# Substitutions in a nanobody against prefoldin subunit alpha

The target is prefoldin subunit alpha from Metallosphaera sedula: MAESNNRMVVSLEDLLAQADALRKEIDALQKLRDEIAESLNAARSAKEAINLIKGQGKDLLLSADRRGFVLLKVTEIPSSKVLVNLGLGYYAEIEPDQASKILDEREEQLNKSLQDITARLNNAVNAYTQIAEILNRAQQQQGE

The starting nanobody, numbered sequentially along its chain: QVQLVESGGGMVQPGGSLRLSCAASGFYLEYYGMSWVRRAPGKGPEWVSTIEFGEPSTSYAESVEGRFTISRDNAKNTLYLQMNSLKPEDTALYYCAKGGIFPYDPGNEYWGQGTQVTVSS

The predicted pose of the binder on its target:
Amino acid sequence: MAESNNRMVVSLEDLLAQADALRKEIDALQKLRDEIAESLNAARSAKEAINLIKGQGKDLLLSADRRGFVLLKVTEIPSSKVLVNLGLGYYAEIEPDQASKILDEREEQLNKSLQDITARLNNAVNAYTQIAEILNRAQQQQGE
Amino acid sequence: QVQLVESGGGMVQPGGSLRLSCAASGFYLEYYGMSWVRRAPGKGPEWVSTIEFGEPSTSYAESVEGRFTISRDNAKNTLYLQMNSLKPEDTALYYCAKGGIFPYDPGNEYWGQGTQVTVSS
């Protein structure tokens, strides 16, 4: 086994820096994946609500909180249109069928992004694992 | 840490053009809705343009439609606003804003420091 002080120090430092960068990338990709899952759930819930408001003569039960401790009974919805959040505090008033179509398109885009993010996450985890194995082998050789 | 840094503002004559840039760090810009918002002196914020994630669609305030173009370069993690046919009423401090994954996520917005655009003779 040939060993150079300059090459060994630079190589070890490079591997540690790469591992740190990969750890940060993994954290960012995991957060992004979780955000997409939340957005998918929100989009599905919004589509269910849109379908319920299209029904005539039905009473609706809306939860005032995410655990359902308080339900609101809604007996009339005076408008056939819905307000769709555009971001940054802005809303657009549009027809329920148009809103549902927008949500379908967004779900499709989110699923494609989720596939891409999952692949990038798997690649980053695999690369991190390979670097950890290299570092572990280097430690074992030095400890003998 | 999310950071947004705008640049490219300046003074320009009516009819002129400017290109604003917003360098993003701490997140992958390509997976989020990104917007430009402006604030004229003594006025509240006014939405200018949004580009959505994925196969992006763009949207514009009526006052800038046909004159402004929002775009991004994912490799550089940078958002752009091309402003053509500038008018004195476009004078404002222009901010880059990060939204959520879904561009309709009102709780998770980040803003830059802004870049000044002044349109005058």

Nothing here has been measured, and both the structures and the effects on binding are computed predictions.

## Step 1: Y28K/Y104H

Y28K/Y104H, in CDR1 and CDR3, gives a predicted loss against the starting sequence, which remains the template, the best design so far. Neither version can be placed reliably on the target, so contacts offer no explanation.

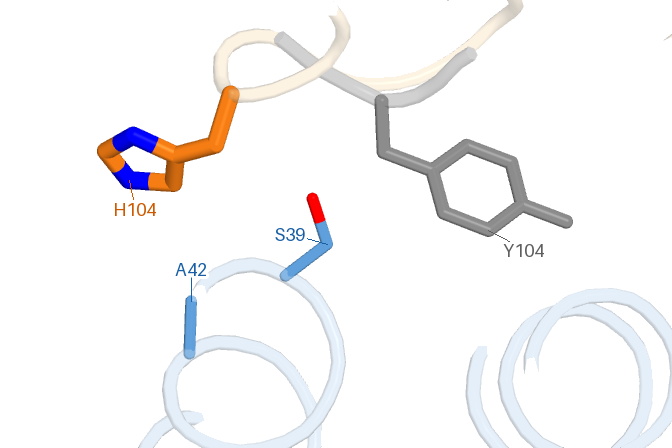
Y104H near target Ser39 and Ala42, with the old binder overlaid on the new pose, the old side chain gray, the new one orange and target residues blue. These views use one predicted model apiece and draw its polar contacts as dashes; the discussion ignores those that don't recur across predictions.

## Step 2: F53I/P106L

A predicted loss follows from F53I/P106L. CDR2 gives up an aromatic ring and CDR3 a backbone-restraining proline, but with the binding mode still uncertain, we cannot say which matters.

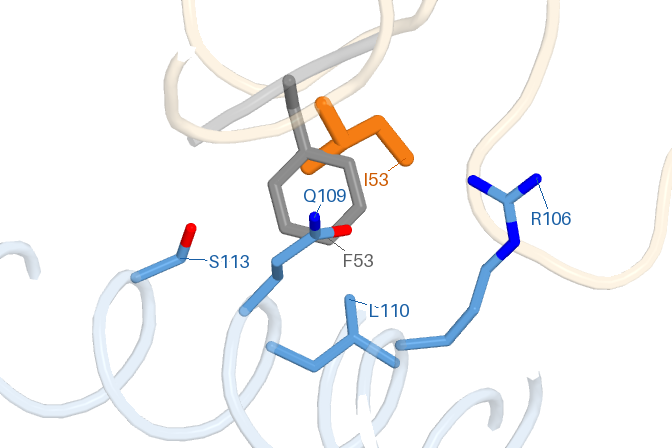
F53I beside target Arg106, Gln109, Leu110 and Ser113.

## Step 3: Y31F/F102Y

Y31F/F102Y comes out as a predicted loss. It removes a hydroxyl from CDR1 and adds one to CDR3, again without a trustworthy complex to interpret.

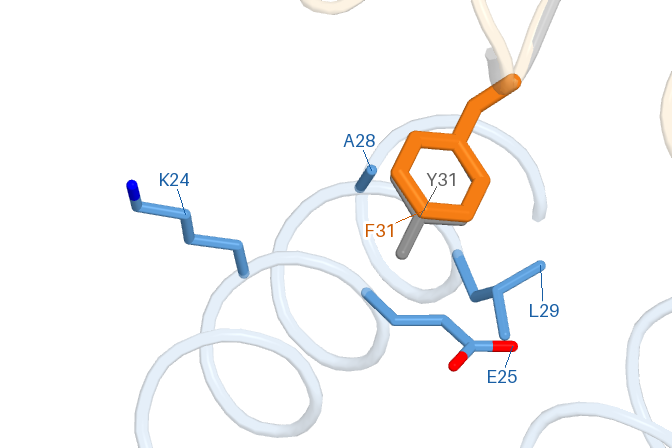
Y31F near target Lys24, Glu25, Ala28 and Leu29, with the old binder overlaid on the new pose.

## Step 4: Y28L

Y28L brings a slight predicted gain and becomes the template. The nanobody now has a credible placement, with its CDR1 Leu28 against Ala28 and Leu29 of a target helix. A compact hydrophobic side chain plausibly suits this small aliphatic patch better than tyrosine does.

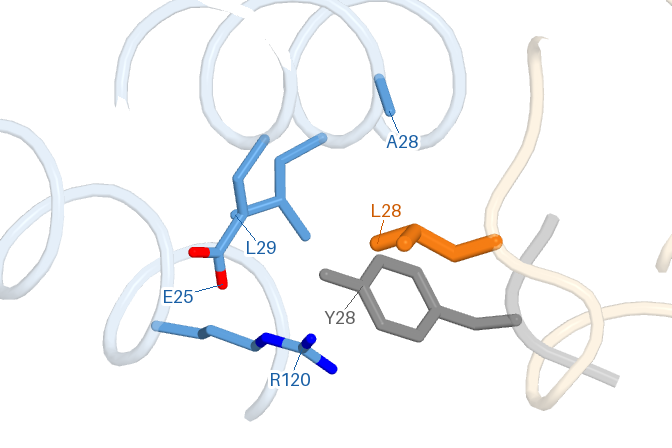
Y28L among target Glu25, Ala28, Leu29 and Arg120.

## Step 5: Y31E

With Y31E, the prediction is a loss. The template's Tyr31 lies against target Leu32 and Ile117 and hydrogen-bonds to target Arg120, whereas the variant has no dependable placement. Glutamate could in principle pair with the arginine, but it probably cannot replace the ring on that hydrophobic surface.

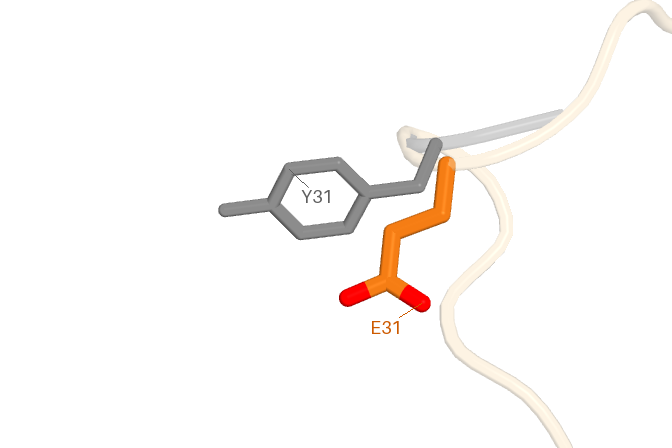
Y31E, with the old binder overlaid on the new pose and no target residue close enough to draw.

## Step 6: I101V/F102Y/P103A

The CDR3 substitutions I101V/F102Y/P103A produce a predicted loss. In the template, Ile101 meets target Leu32, Glu35, Ile36 and Leu110, and Phe102 meets target Leu103, Arg106 and Leu110. Binder Pro103 only grazes target Asn85 through Gly87 and Arg106. The variant's placement is uncertain. Shortening a well-packed isoleucine may cost hydrophobic contact, but the three effects cannot be separated.

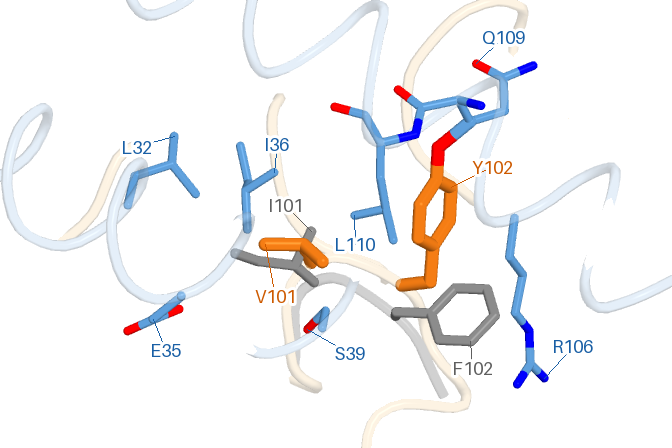
I101V and F102Y with target Leu32, Glu35, Ile36, Ser39, Arg106, Gln109 and Leu110.

## Step 7: Y32K/P106Q

Y32K/P106Q registers a predicted loss. Binder Tyr32 rests on target Leu32 and Glu35 and hydrogen-bonds to the latter, while binder Pro106 brushes target Asn85. With both replaced, no convincing complex emerges. Lysine complements the glutamate's charge but may be a poor substitute for the ring, although losing the proline could also contribute.

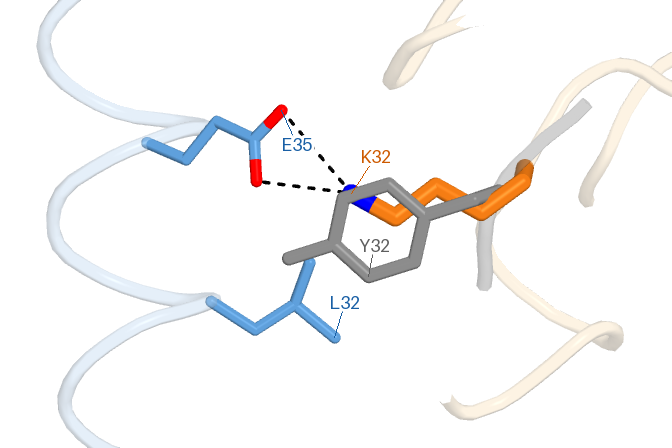
Y32K beside target Leu32 and Glu35.

## Step 8: G54L/Y104W

G54L/Y104W yields a predicted gain, and both substitutions enter the template. In CDR2, Leu54 reaches target Ser113, where glycine has no lasting contact. Binder Tyr104 only skims target Asn85 and Leu103, but Trp104 settles against target Leu86, Arg106, Gln109 and Leu110. The broad indole spans strand and helix, a likely benefit, though it is not tested alone.

The nanobody also shifts. Its Tyr31 picks up target Leu29 and loses the hydrogen bond to target Arg120, its Leu28 leaves target Leu29, and its Ile101 leaves target Glu35.

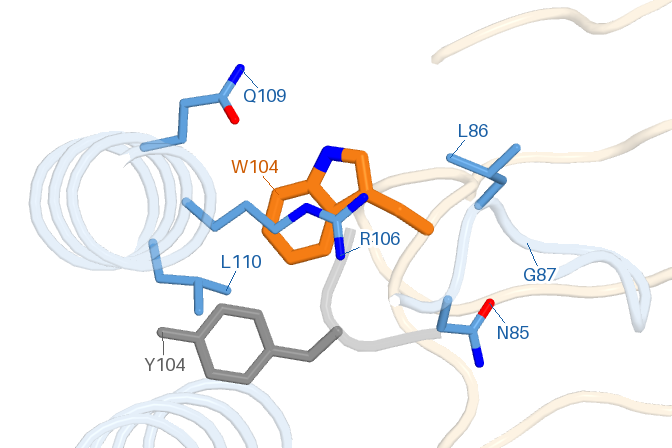
Y104W with target Asn85, Leu86, Gly87, Arg106, Gln109 and Leu110, the old binder overlaid on the new pose.

## Step 9: P56G/G99T/P103A

A predicted gain makes P56G/G99T/P103A the template. In CDR3, Thr99 meets Leu88 in a target loop, a contact glycine lacks, and covering that leucine may explain the result. Binder position 56 has no stable contact either way, and Ala103, like the proline, only brushes target Leu86 through Leu88. Binder Leu54 also gains contact with target Arg120, so removing the prolines may help the loops adjust.

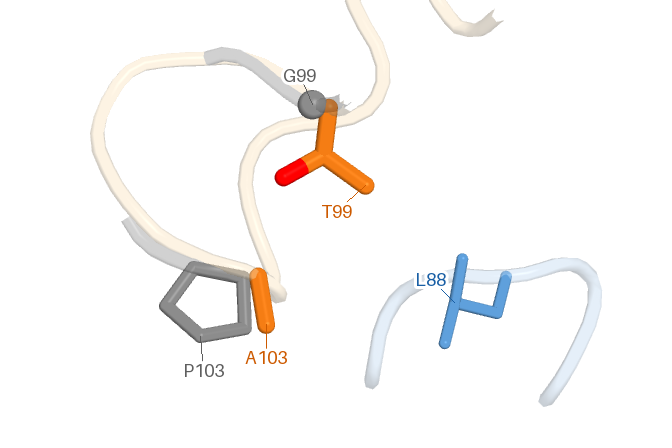
P103A and G99T near target Leu88.

## Step 10: L28P/E109P

L28P/E109P leads to a predicted loss. Binder Pro28 keeps the contact with target Ala28, and Pro109 stays against target Leu88. Proline cannot donate a hydrogen bond, however, and the one between binder Glu109 and that leucine's backbone disappears. In CDR1, Tyr31 leaves target Ala28, and Tyr32 loses both its packing and its hydrogen bond with target Glu35, suggesting that the prolines disturb more than their own sites.

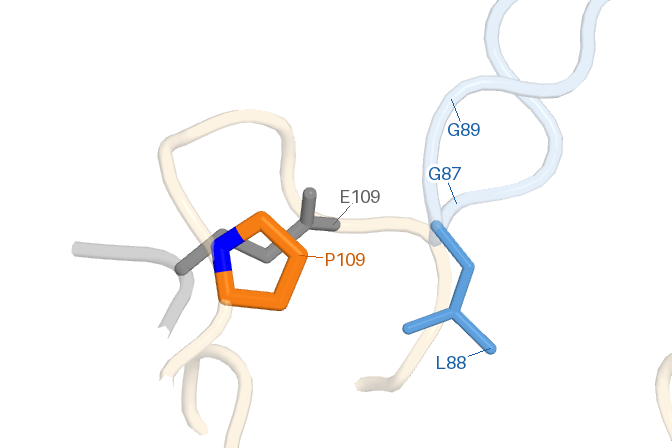
E109P beside target Gly87, Leu88 and Gly89.

## Step 11: L54G/F102Y

L54G/F102Y leaves predicted binding about level, and the template stands. Binder position 54 gives up target Arg120. Tyr102 keeps the phenylalanine's contacts with target Gln109 and Leu110, adding hydrogen bonds to the target's Gln109 backbone and Ser113. Elsewhere, binder Asn108 gains target Glu35 and binder Tyr31 loses target Ala28. The substitutions may offset each other, or both may matter little.

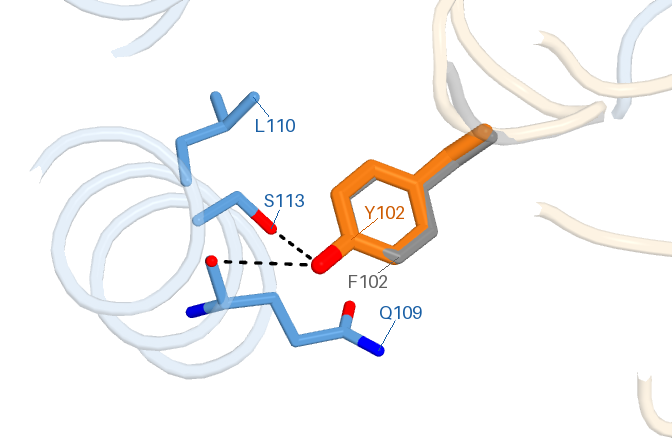
F102Y with target Gln109, Leu110 and Ser113.

## Step 12: I101P

I101P is predicted to be roughly neutral and is not kept. The residue trades target Ile36 for Leu32, exchanging hydrophobic partners. Binder Phe53, Leu54 and Phe102 gain target Leu32, Ile117 and Ser113, respectively, while Tyr31 loses its hydrogen bond to target Glu25 and Tyr32 leaves target Leu32. The interface seems to redistribute its contacts without net benefit.

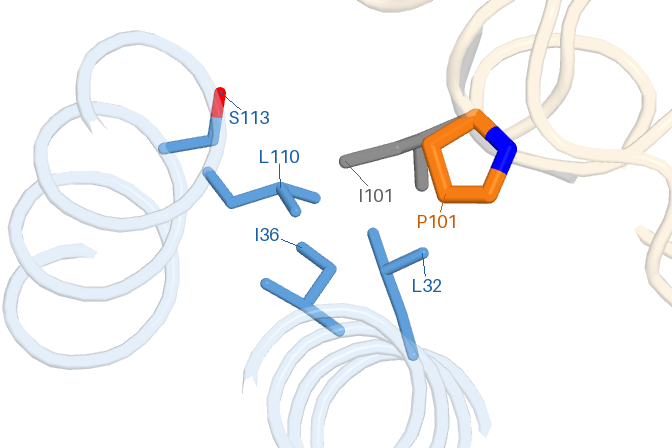
I101P among target Leu32, Ile36, Leu110 and Ser113.

## Step 13: L28D/L54K/T99W

For L28D/L54K/T99W, the predicted loss is large. Binder Asp28 lets go of target Ala28, and Lys54 replaces leucine's contact with target Arg120 with a close approach to the like-charged target Lys112. Binder Trp99 still meets target Leu88.

In CDR1, Tyr31 loses target Ala28 and Tyr32 loses its hold on target Glu35. A new salt bridge from binder Glu30 to target Arg120 does not compensate, nor do contacts from binder Tyr31 to that arginine and binder Val37 to target Leu88. Replacing two packed leucines with charges is a plausible cause, though tryptophan's bulk may share the blame.

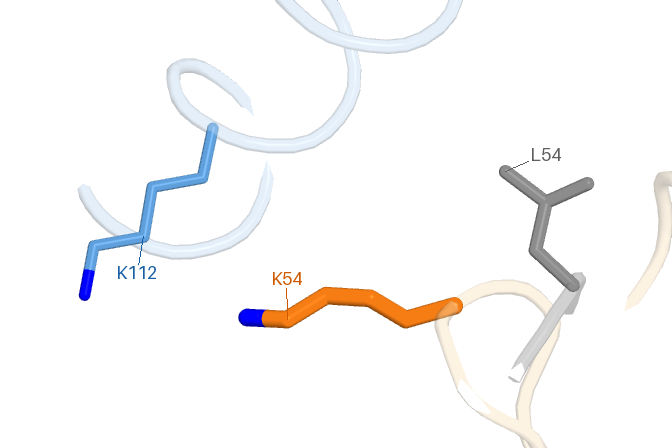
L54K near target Lys112, with the old binder overlaid on the new pose.

## Step 14: N108G

N108G makes no appreciable predicted difference, so the template stays. Binder Asn108 only grazes target Glu35, and glycine has no stable contact. The hydrogen bond from binder Glu109 to the target's Leu88 backbone also goes, which suggests that its absence alone does not explain step 10.

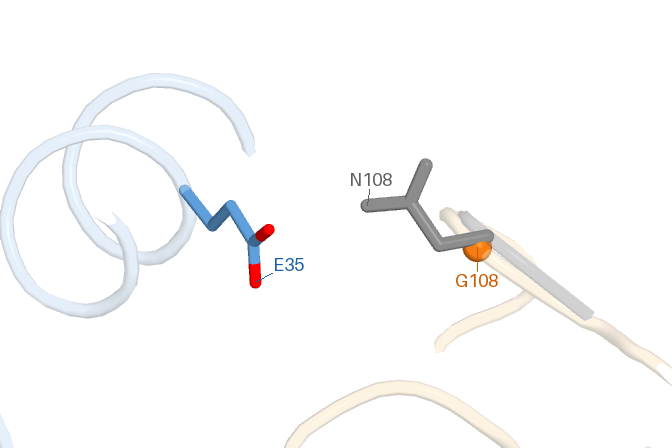
N108G beside target Glu35.

## Step 15: G33A/N108G

G33A/N108G gives a slight predicted gain and is carried forward. Neither new residue holds a target contact. Binder Phe102 gains target Ser113, and binder Glu109 again loses its hydrogen bond. Since N108G alone is neutral, Ala33 appears to make the difference, at least alongside Gly108, perhaps by steadying CDR1 next to its tyrosines.

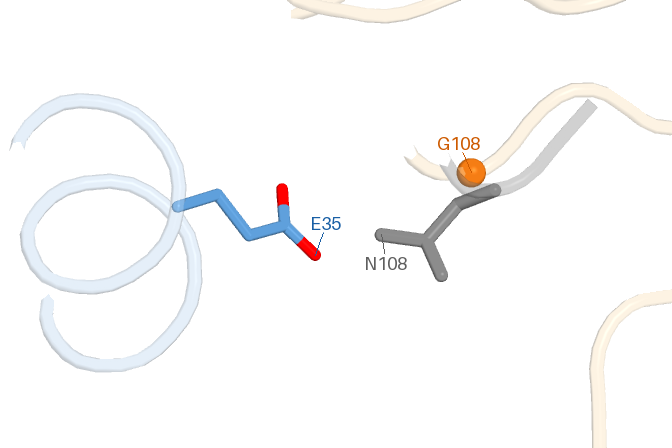
N108G shown with target Glu35.

## Step 16: I101L

Predicted binding is essentially unchanged by I101L, which is not adopted. Leucine keeps isoleucine's contacts with target Leu32 and Ile36 and adds target Ser113. This hydrophobic surface apparently accepts either branching pattern.

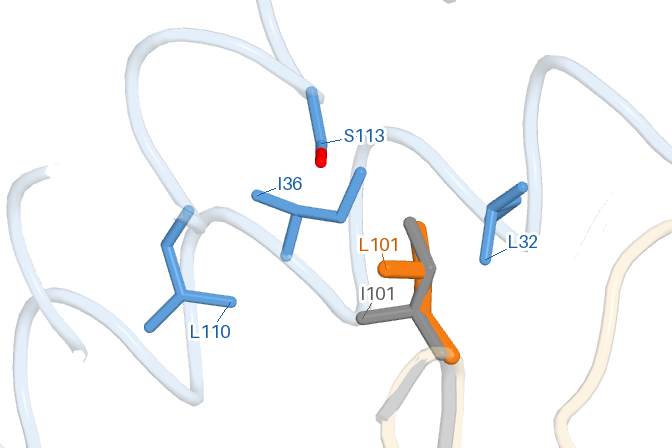
I101L among target Leu32, Ile36, Leu110 and Ser113.

## Y28L/G33A/G54L/P56G/G99T/P103A/Y104W/N108G

The best design overall is the template from step 15, a large predicted gain over the start, with moderate confidence in its modelled interface.

Its sequence is: QVQLVESGGGMVQPGGSLRLSCAASGFLLEYYAMSWVRRAPGKGPEWVSTIEFLEGSTSYAESVEGRFTISRDNAKNTLYLQMNSLKPEDTALYYCAKTGIFAWDPGGEYWGQGTQVTVSS

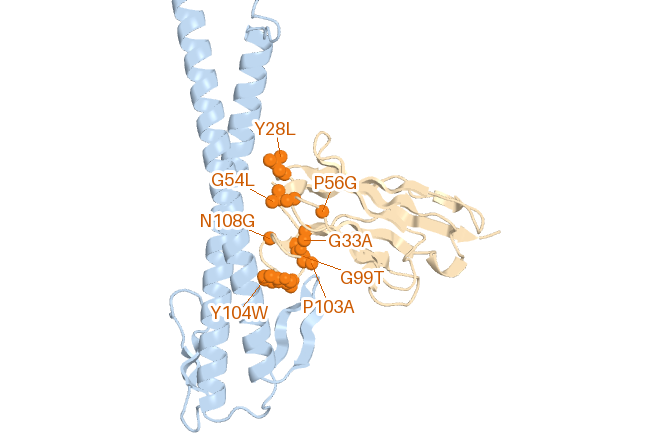
The whole final complex, with the target pale blue, the binder pale orange and side chains that differ from the start as orange spheres.

## What this target wants from a binder

The predictions favor hydrophobic and aromatic side chains along the target's helices, supported by hydrogen bonds. In CDR1, that means a compact Leu28 on target Ala28, Tyr31 on target Leu29 and Leu32, and Tyr32 on target Leu32. The two tyrosines also hydrogen-bond to target Glu25 and Glu35, respectively. In CDR2, an uncharged Leu54 lies against target Arg120.

In CDR3, position 101 accepts isoleucine, leucine or proline near target Leu32 and Ile36. An aromatic ring at 102 covers target Gln109 and Leu110, and the large Trp104 bridges target Leu86, Arg106 and Leu110. Binder Thr99 and framework Trp111 cover target Leu88. Three contacts complete the interface: binder Asp105 hydrogen-bonds to target Ser39, the binder's Pro45 backbone does so to target Tyr90, and binder Pro106 rests on target Asn85.

The predictions argue against charges in place of the binder's Tyr31, Tyr32, Leu28 or Leu54, including a lysine facing target Lys112, and against paired prolines at binder positions 28 and 109. Of these warnings, only the one for Tyr31 rests on a substitution made alone.